# Fitting an antibody to a polar helix

How do you grip a surface that is already comfortable in water? This site offered a helix studded with glutamates and a lysine, with arginines nearby. Any polar group an antibody covered would give up water and need a new partner in return.

Our target was a YCII-related domain-containing protein from Bdelloidea, possibly just one domain of it: MWTSSIIRPIVAQSSFCLSRMASTTAIAPKLHILHYDYVENVVEKRKPYREAHLAFINKQVESGNVILGGAAGNPPSEAFLIFRNLSSKQIEEVAQRDPYVVHGIARKYSVKPYMAVVGDDLLKNDLIKI

The starting antibody comprised these heavy-chain and light-chain variable domains: VH: QVQLQESGPGLVKPSETLSLTCTVSGFSVKYSIAHWVRQAPGKGLEWLGVIEDPDNSAYNTPFTSRLTISVDTSKNQFSLKLSSVTAADTAVYYCARLHRGSFDHWGQGTLVTVSS VL: EIVLTQSPDFQSVTPKEKVTITCRASQSVDNNLHWYQQKPDQSPKLLIKHASTLHSGIPSRFSGSGSGTDFTLTINSLEAEDAATYYCQQNTYYPYTFGQGTKLEIK

Backbone model:
Amino acid sequence: MWTSSIIRPIVAQSSFCLSRMASTTAIAPKLHILHYDYVENVVEKRKPYREAHLAFINKQVESGNVILGGAAGNPPSEAFLIFRNLSSKQIEEVAQRDPYVVHGIARKYSVKPYMAVVGDDLLKNDLIKI
Amino acid sequence: QVQLQESGPGLVKPSETLSLTCTVSGFSVKYSIAHWVRQAPGKGLEWLGVIEDPDNSAYNTPFTSRLTISVDTSKNQFSLKLSSVTAADTAVYYCARLHRGSFDHWGQGTLVTVSS
Amino acid sequence: EIVLTQSPDFQSVTPKEKVTITCRASQSVDNNLHWYQQKPDQSPKLLIKHASTLHSGIPSRFSGSGSGTDFTLTINSLEAEDAATYYCQQNTYYPYTFGQGTKLEIK
Repeated sequence: MWTSSIIRPIVAQSSFCLSRMASTTAIAPKLHILHYDYVENVVEKRKPYREAHLAFINKQVESGNVILGGAAGNPPSEAFLIFRNLSSKQIEEVAQRDPYVVHGIARKYSVKPYMAVVGDDLLKNDLIKI
Repeated sequence: QVQLQESGPGLVKPSETLSLTCTVSGFSVKYSIAHWVRQAPGKGLEWLGVIEDPDNSAYNTPFTSRLTISVDTSKNQFSLKLSSVTAADTAVYYCARLHRGSFDHWGQGTLVTVSS
Repeated sequence: EIVLTQSPDFQSVTPKEKVTITCRASQSVDNNLHWYQQKPDQSPKLLIKHASTLHSGIPSRFSGSGSGTDFTLTINSLEAEDAATYYCQQNTYYPYTFGQGTKLEIK
């Protein structure tokens, strides 16, 4: 007779549920832009957090939430990420978990509706693969 | 090559916990997302849930009290535990990589039978 | 929860014919609608992503169209190897949901 080897873990109920529900009743823009304002000397200061940040953002890309992202300036002074699927409030919650926000690499962030006028080839044809 | 492989016991008794592991290669669980999906015999596909980062999970509504999904970055694995199982939980269980919004790679699946 | 309703549930088709499968969402999912093929005893296989983008390695006889609530998978000139069950899937909203499936058989 088998003695059970099944471990009975304490089941932790996740408090995270239904985070992607759209609830708007008026105008629901399809895209939003997340803007980061970087600290000075960001290239050096971000080094301890860059791997965790890229992993965090890449998971947003893999979820389909981030469709374009990058740093602007030389040296970089800001970042812009184009989001779909998520409301402004949900994107603010994502930003608050970003290692760059948690550790002060992005001094501030803002989220705005983004009305794409041109660039259909980029969005439809999967021209960015990284 | 991207590969996912489910493993775990094929037979689980009612009221016990079903425990599965998804071992991945060709990508790192640190940077990627895999979801769990199941299929009861002769039935359609049912999404179970995901872990997006260590502190952020989403589960299908019927499973919020019974399901835990976790990740082990050192072993490059995702895990699923489903507690208090019944015969209704008999299914083939898949892990699947979500890549840019679609499931582009699936494990071959593992049948779990819940039976006394 | 977004319900995806496929039509038909089952279809028997002669090779070389055009096959159309529809998927209707209970509310808009924009273009976050994907199509999968599942052959008996196999895992699902991605065919079409984001309503209309053919996945790498999928034959050009497969195509997808639609946005919002009404979507179509088309198989132009059906091959015998296309006998399978086809599922649509949305990921605009958690929980992710699948259609009930459409089984195609070849005469």

Numbering ran sequentially along each chain. Every structure and change in binding came from computer prediction, with nothing measured at the bench. In each round, a script mutated the best design so far, which I'll call the template.

## Round 1: light-chain Trp96

We began with light-chain tyrosine 96 to tryptophan, replacing a ring that grazed the target's Ser63. Predicted binding was about the same, so the template stayed. The antibody shifted, and the larger ring found no lasting target contact.

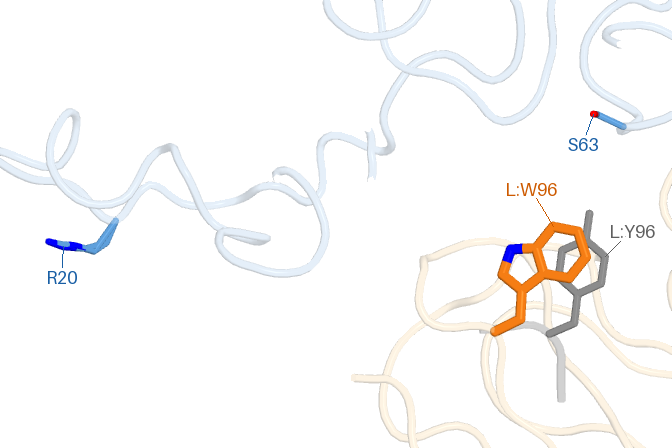
Light-chain tyrosine 96 (gray) to tryptophan (orange), with the target's Arg20 and Ser63 in blue. In every panel, a dashed line is a polar contact in that particular model; some don't hold up in repeat predictions, and the text doesn't count them.

## Round 2: heavy-chain Phe31, Pro52 and His59

Next came heavy-chain tyrosine 31 to phenylalanine, glutamate 52 to proline and tyrosine 59 to histidine. Tyr31 had rested on the target's Ala55 and hydrogen-bonded to its Glu51 and Asn58. Glu52 had a backbone hydrogen bond with target Lys59, while Tyr59 had no regular partner.

The trio underperformed badly in silico, leaving no reliable binding geometry. Losing a hydroxyl or constraining the backbone with proline may have mattered, but neither was tested alone.

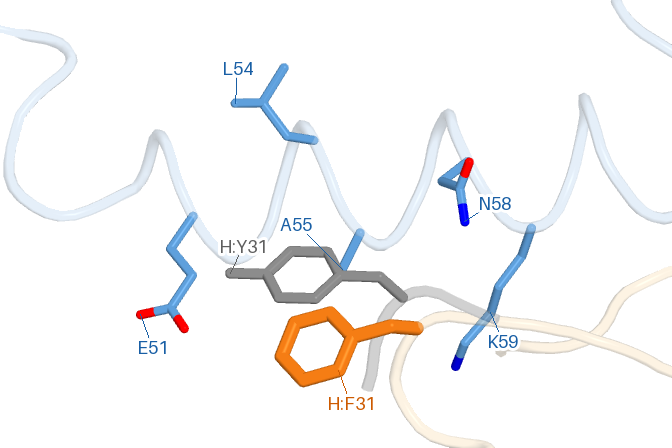
Heavy-chain tyrosine 31 to phenylalanine, with target Glu51, Ala55 and Asn58.

## Round 3: heavy-chain Asp100

Now consider heavy-chain arginine 100 to aspartate. The arginine had made backbone hydrogen bonds with the target's Glu62, a salt bridge to its Asp126 and contact with its Lys129.

This variant was predicted to bind far more weakly and could not be placed with confidence. Plausibly, reversing the charge turned attraction to Asp126 into repulsion.

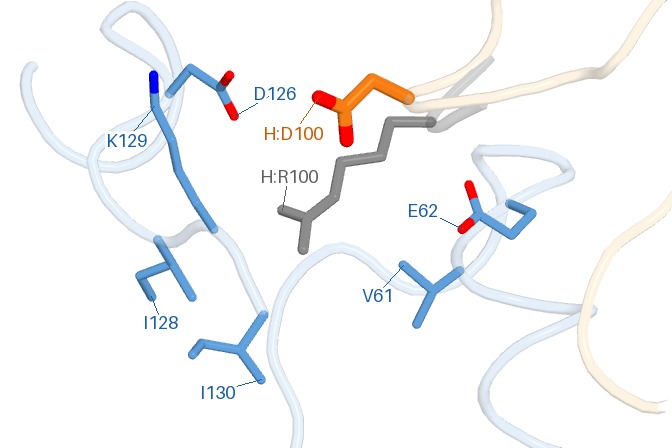
Heavy-chain arginine 100 to aspartate, overlaid on the template's pose near target Glu62, Asp126 and Lys129.

## Round 4: heavy-chain Tyr98, Tyr99 and Tyr100

Heavy-chain leucine 98, histidine 99 and arginine 100 all went to tyrosine. Leu98 had lain against the target's Glu62 and Ser63, His99 had hydrogen-bonded to Glu62, and Arg100 had held Glu62 and Asp126.

The set was computed to be strongly unfavorable, and no trustworthy complex emerged. Crowding by the rings and loss of positive charge were both possible causes.

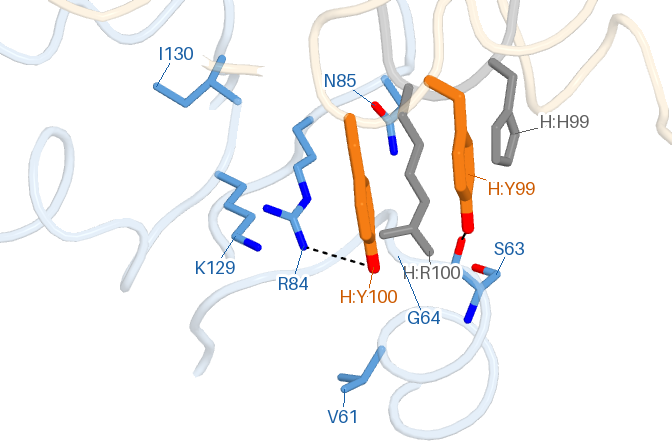
Heavy-chain histidine 99 and arginine 100 to tyrosine, with target Val61, Ser63, Arg84 and Lys129.

## Round 5: heavy-chain Asn100

What about heavy-chain arginine 100 to asparagine, a neutral amide replacing the partner of target Asp126? It too was predicted to bind much more weakly, with its placement uncertain. Repulsion alone therefore seemed insufficient to explain round 3; arginine's charge, reach or both probably mattered.

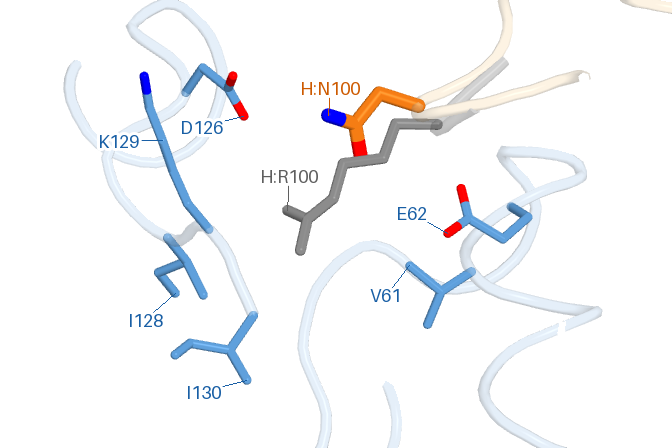
Heavy-chain arginine 100 to asparagine, overlaid on the template's pose near target Glu62 and Asp126.

## Round 6: heavy-chain Thr56 and Phe98, light-chain Leu30

This round combined heavy-chain asparagine 56 to threonine and leucine 98 to phenylalanine with light-chain aspartate 30 to leucine. On the target, Asn56 had touched Phe16 and Arg97, Leu98 had met Glu62 and Ser63, and Asp30 had brushed Lys30.

In silico, the variant underperformed severely and gave no dependable arrangement. As in round 4, a ring at heavy-chain position 98 was one suspect among several.

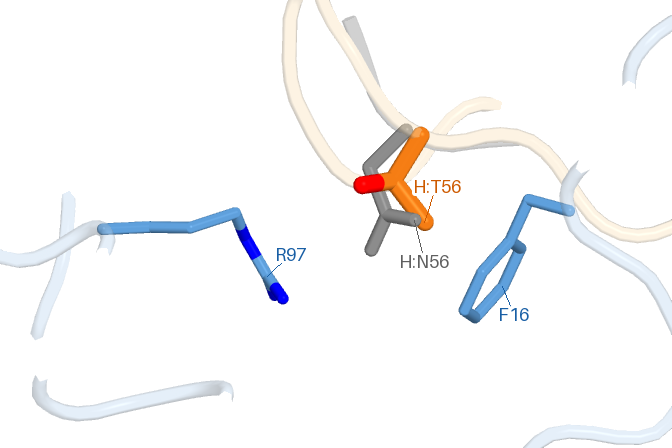
Heavy-chain asparagine 56 to threonine, superimposed on the template's pose beside target Phe16 and Arg97.

## Round 7: heavy-chain Asp32, light-chain Ile93 and Leu94

Heavy-chain serine 32 to aspartate arrived with light-chain tyrosine 93 to isoleucine and tyrosine 94 to leucine. The serine had skimmed target Lys59; both tyrosines had grazed target Arg20, and Tyr94 also Phe16.

Computed binding hardly moved, and the template stood. Neither light-chain replacement held the target, and Asp32 sat near the like-charged target Glu62. In the shifted complex, heavy-chain Val29 and Glu52 gained hydrogen bonds to target Lys59 and Gln60, respectively, perhaps compensating.

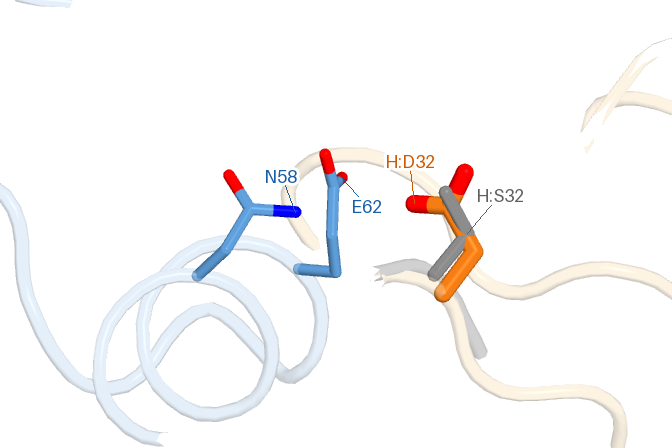
Heavy-chain serine 32 to aspartate, with target Asn58 and Glu62.

## Round 8: heavy-chain Asn101

Heavy-chain glycine 101 to asparagine added a side chain where the backbone bonded to that of target Glu62. The mutation was computed to be unfavorable.

Asn101 kept that bond and reached target Gly64, and heavy-chain Glu52 gained a bond to target Ser63. But the antibody moved, and heavy-chain Arg100 lost its backbone-to-backbone bond with Glu62, which may have outweighed those gains.

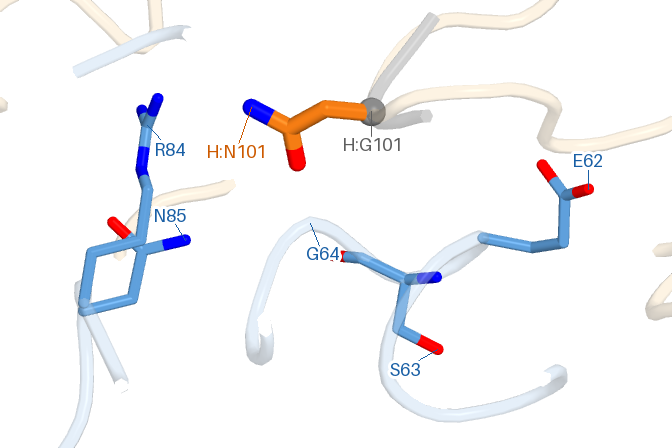
Heavy-chain glycine 101 to asparagine, with target Glu62, Ser63 and Gly64.

## Round 9: heavy-chain Asp52, light-chain Glu30 and Gln91

Here only lengths changed: heavy-chain glutamate 52 to aspartate, with light-chain aspartate 30 to glutamate and asparagine 91 to glutamine. Glu52 had bonded to target Lys59, while the others lightly touched target Lys30 and Ser63.

The result was predicted to bind far more weakly. With no credible structure to inspect, the contacts offered no explanation.

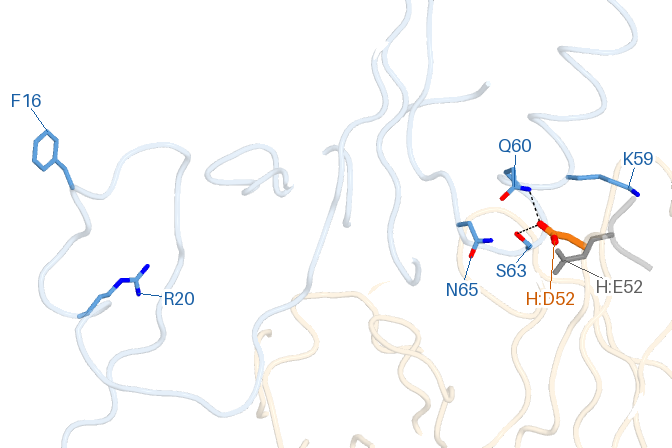
Heavy-chain glutamate 52 to aspartate, with target Lys59, Gln60 and Ser63.

## Round 10: heavy-chain Phe56

Heavy-chain asparagine 56 to phenylalanine replaced an amide lying against target Phe16 and Arg97. This antibody was predicted to bind more tightly and became the template.

The ring rested on Arg97, and the complex shifted, bringing heavy-chain Asp53 against the target's own Phe56. Aromatic faces suit arginine's flat, charged end, which may explain the gain.

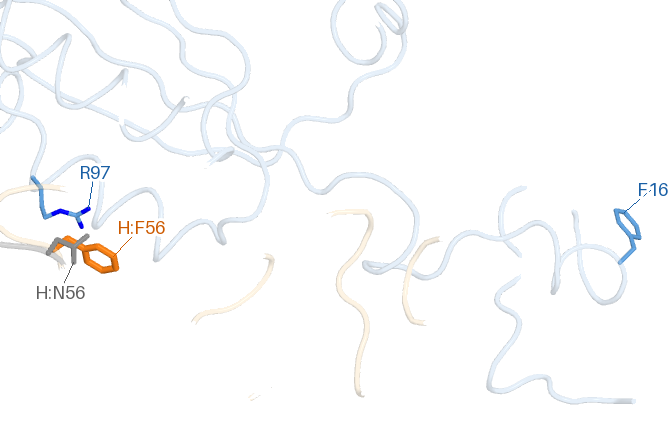
Heavy-chain asparagine 56 to phenylalanine, with target Phe16 and Arg97.

## Round 11: heavy-chain Asn53

Heavy-chain aspartate 53 to asparagine neutralized a residue that touched target Phe56 and formed a salt bridge with target Arg97. It underperformed in silico and was dropped.

The packing survived, but the bridge did not. Although heavy-chain Glu52 now paired with Arg97, the charge seemed more useful at position 53.

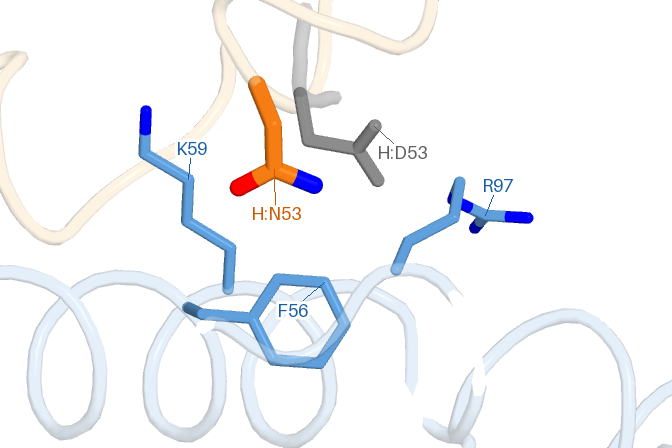
Heavy-chain aspartate 53 to asparagine, with target Phe56, Lys59 and Arg97.

## Round 12: heavy-chain Lys99, light-chain Asn30 and Trp96

Heavy-chain histidine 99 to lysine joined light-chain aspartate 30 to asparagine and tyrosine 96 to tryptophan. His99 had hydrogen-bonded to target Glu62, Asp30 now lacked a partner, and Tyr96 grazed target Ser63.

The prediction was essentially a tie, so the template remained. Lys99 formed a salt bridge with Glu62, perhaps an even trade, and neither light-chain replacement consistently reached the target.

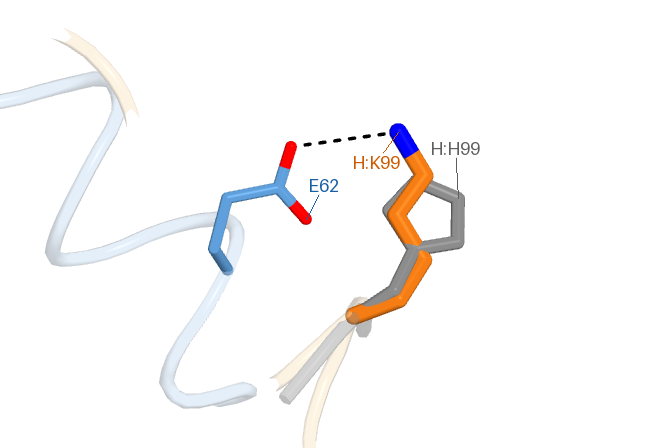
Heavy-chain histidine 99 to lysine, with target Glu62.

## Round 13: light-chain Trp50

Light-chain histidine 50 to tryptophan enlarged a residue that just reached target Arg84. It was computed to be roughly neutral and was not kept.

The indole covered target Gly64, Arg84 and Asn85, but light-chain Asn31 and Asn32 lost their hydrogen bonds to Arg84. Gains and losses, here and elsewhere, apparently cancelled.

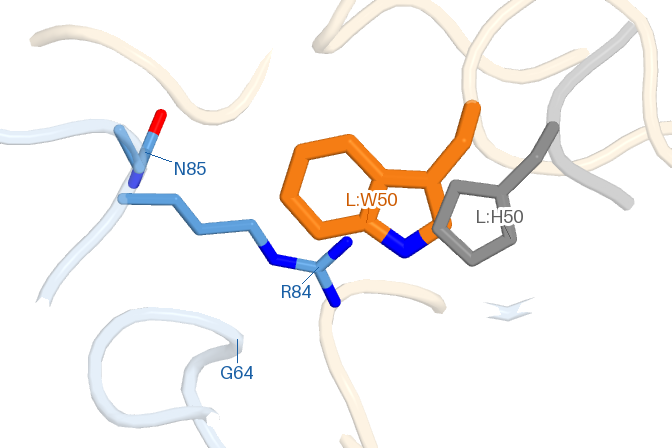
Light-chain histidine 50 to tryptophan, with target Gly64, Arg84 and Asn85.

## Round 14: heavy-chain Gln98

Heavy-chain leucine 98 to glutamine put an amide where hydrocarbon had met target Glu62 and Ser63. It outperformed the template in silico and took its place.

Gln98 kept both contacts and hydrogen-bonded to the backbone of Ser63, as did light-chain Asn91 in the shifted complex. Helix ends expose unpaired backbone groups, so amides plausibly suited this spot.

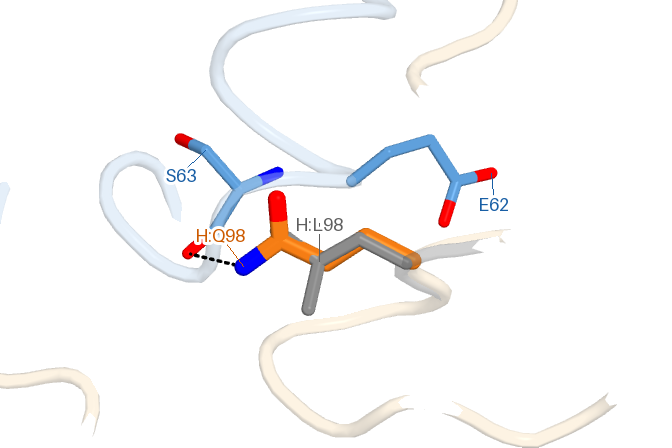
Heavy-chain leucine 98 to glutamine near target Glu62 and Ser63, with the earlier antibody overlaid on the variant's pose.

## Round 15: heavy-chain Val34

Heavy-chain alanine 34 to valine altered a residue with no persistent target contact. Predicted binding was little changed, and the template kept alanine. Valine did not engage the target either.

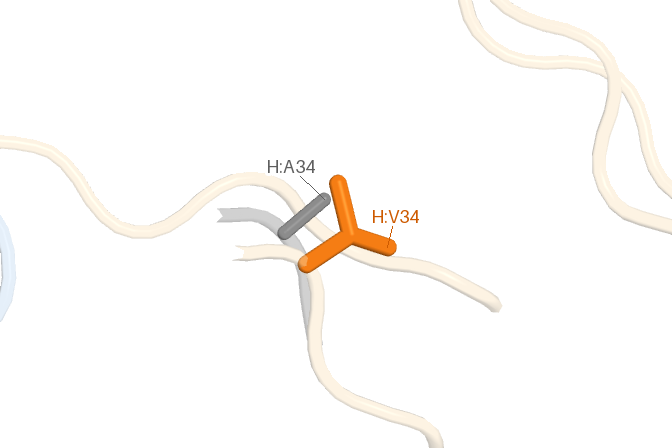
Heavy-chain alanine 34 to valine, with no target residue near enough to draw.

## Round 16: light-chain Trp96

Light-chain tyrosine 96 to tryptophan returned on the current template, where tyrosine still brushed target Ser63. This time the antibody was predicted to bind far more weakly, with no convincing placement, and was set aside. Perhaps the indole, tolerated alongside heavy-chain Leu98, disrupted the hydrogen bonds around Gln98.

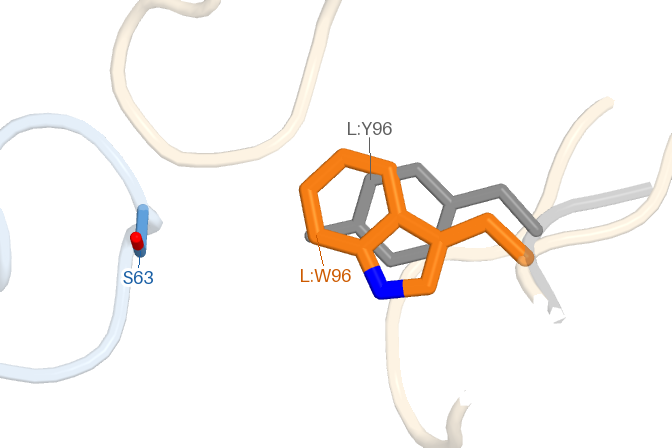
Light-chain tyrosine 96 to tryptophan, with target Ser63.

## Round 17: heavy-chain Val34 and Ala98, light-chain Trp96

Heavy-chain alanine 34 to valine and glutamine 98 to alanine came with light-chain tyrosine 96 to tryptophan. Ala34 had no target partner, Gln98 had engaged target Glu62 and Ser63, and Tyr96 had skimmed Ser63.

Together they were computed to be favorable, and all were kept. Ala98 only grazed Glu62, while Trp96 now settled against Ser63. Heavy-chain Glu52 gained hydrogen bonds to target Gln60 and Ser63, although heavy-chain Tyr31 lost its bond to target Glu51 and heavy-chain Ile33 left Ser63.

Neither valine nor tryptophan had helped alone. Alanine may have made room for the indole, but it was never tested separately.

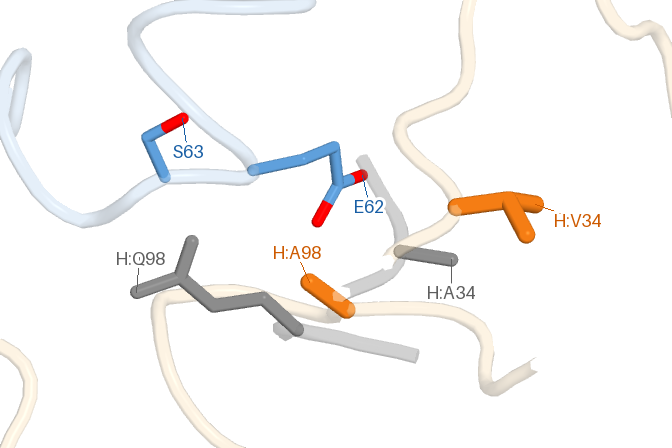
Heavy-chain glutamine 98 to alanine and alanine 34 to valine, with target Glu62 and Ser63.

## The resulting antibody

Round 17 gave the best design, predicted to bind far more tightly than the start, with a confidently modelled interface. It carried heavy-chain Val34, Phe56 and Ala98, and light-chain Trp96.

Its sequence was: VH: QVQLQESGPGLVKPSETLSLTCTVSGFSVKYSIVHWVRQAPGKGLEWLGVIEDPDFSAYNTPFTSRLTISVDTSKNQFSLKLSSVTAADTAVYYCARAHRGSFDHWGQGTLVTVSS VL: EIVLTQSPDFQSVTPKEKVTITCRASQSVDNNLHWYQQKPDQSPKLLIKHASTLHSGIPSRFSGSGSGTDFTLTINSLEAEDAATYYCQQNTYYPWTFGQGTKLEIK

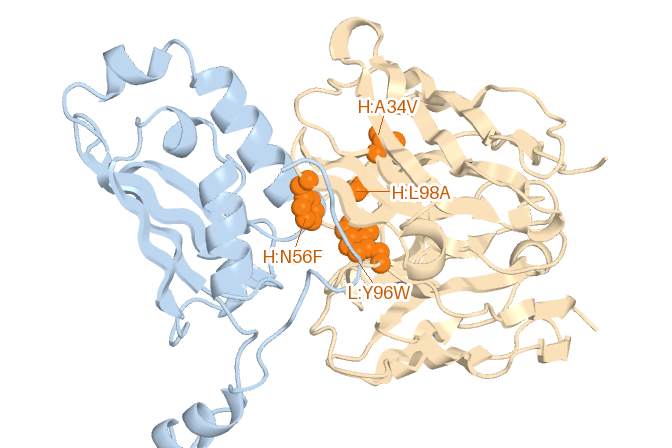
The whole complex, with the target pale blue, the antibody pale orange and side chains that differ from the start as orange spheres.

## What did this target want?

The predictions favored a polar grip on target Glu62 from heavy-chain positions 99 to 101: histidine or possibly lysine, then an arginine reaching target Asp126, then glycine. At target Arg97, they favored an acid at heavy-chain 53 and an aromatic ring at 56.

Around target Ser63, they favored residues chosen as pairs: heavy-chain Gln98 with light-chain Tyr96 or, better, Ala98 with Trp96, accompanied by heavy-chain Val34. Heavy-chain Lys30, Tyr31, Ile33 and Glu52 lined the target helix, while light-chain Asn31 and Asn32 offered amides to the target's Arg84–Asn85 loop.

They argued against replacing heavy-chain Arg100, neutralizing Asp53 or enlarging Gly101, and, less certainly, against rings at heavy-chain 98. They also disfavored light-chain Trp96 alongside heavy-chain Gln98, a reminder that a side chain's worth depended on its company.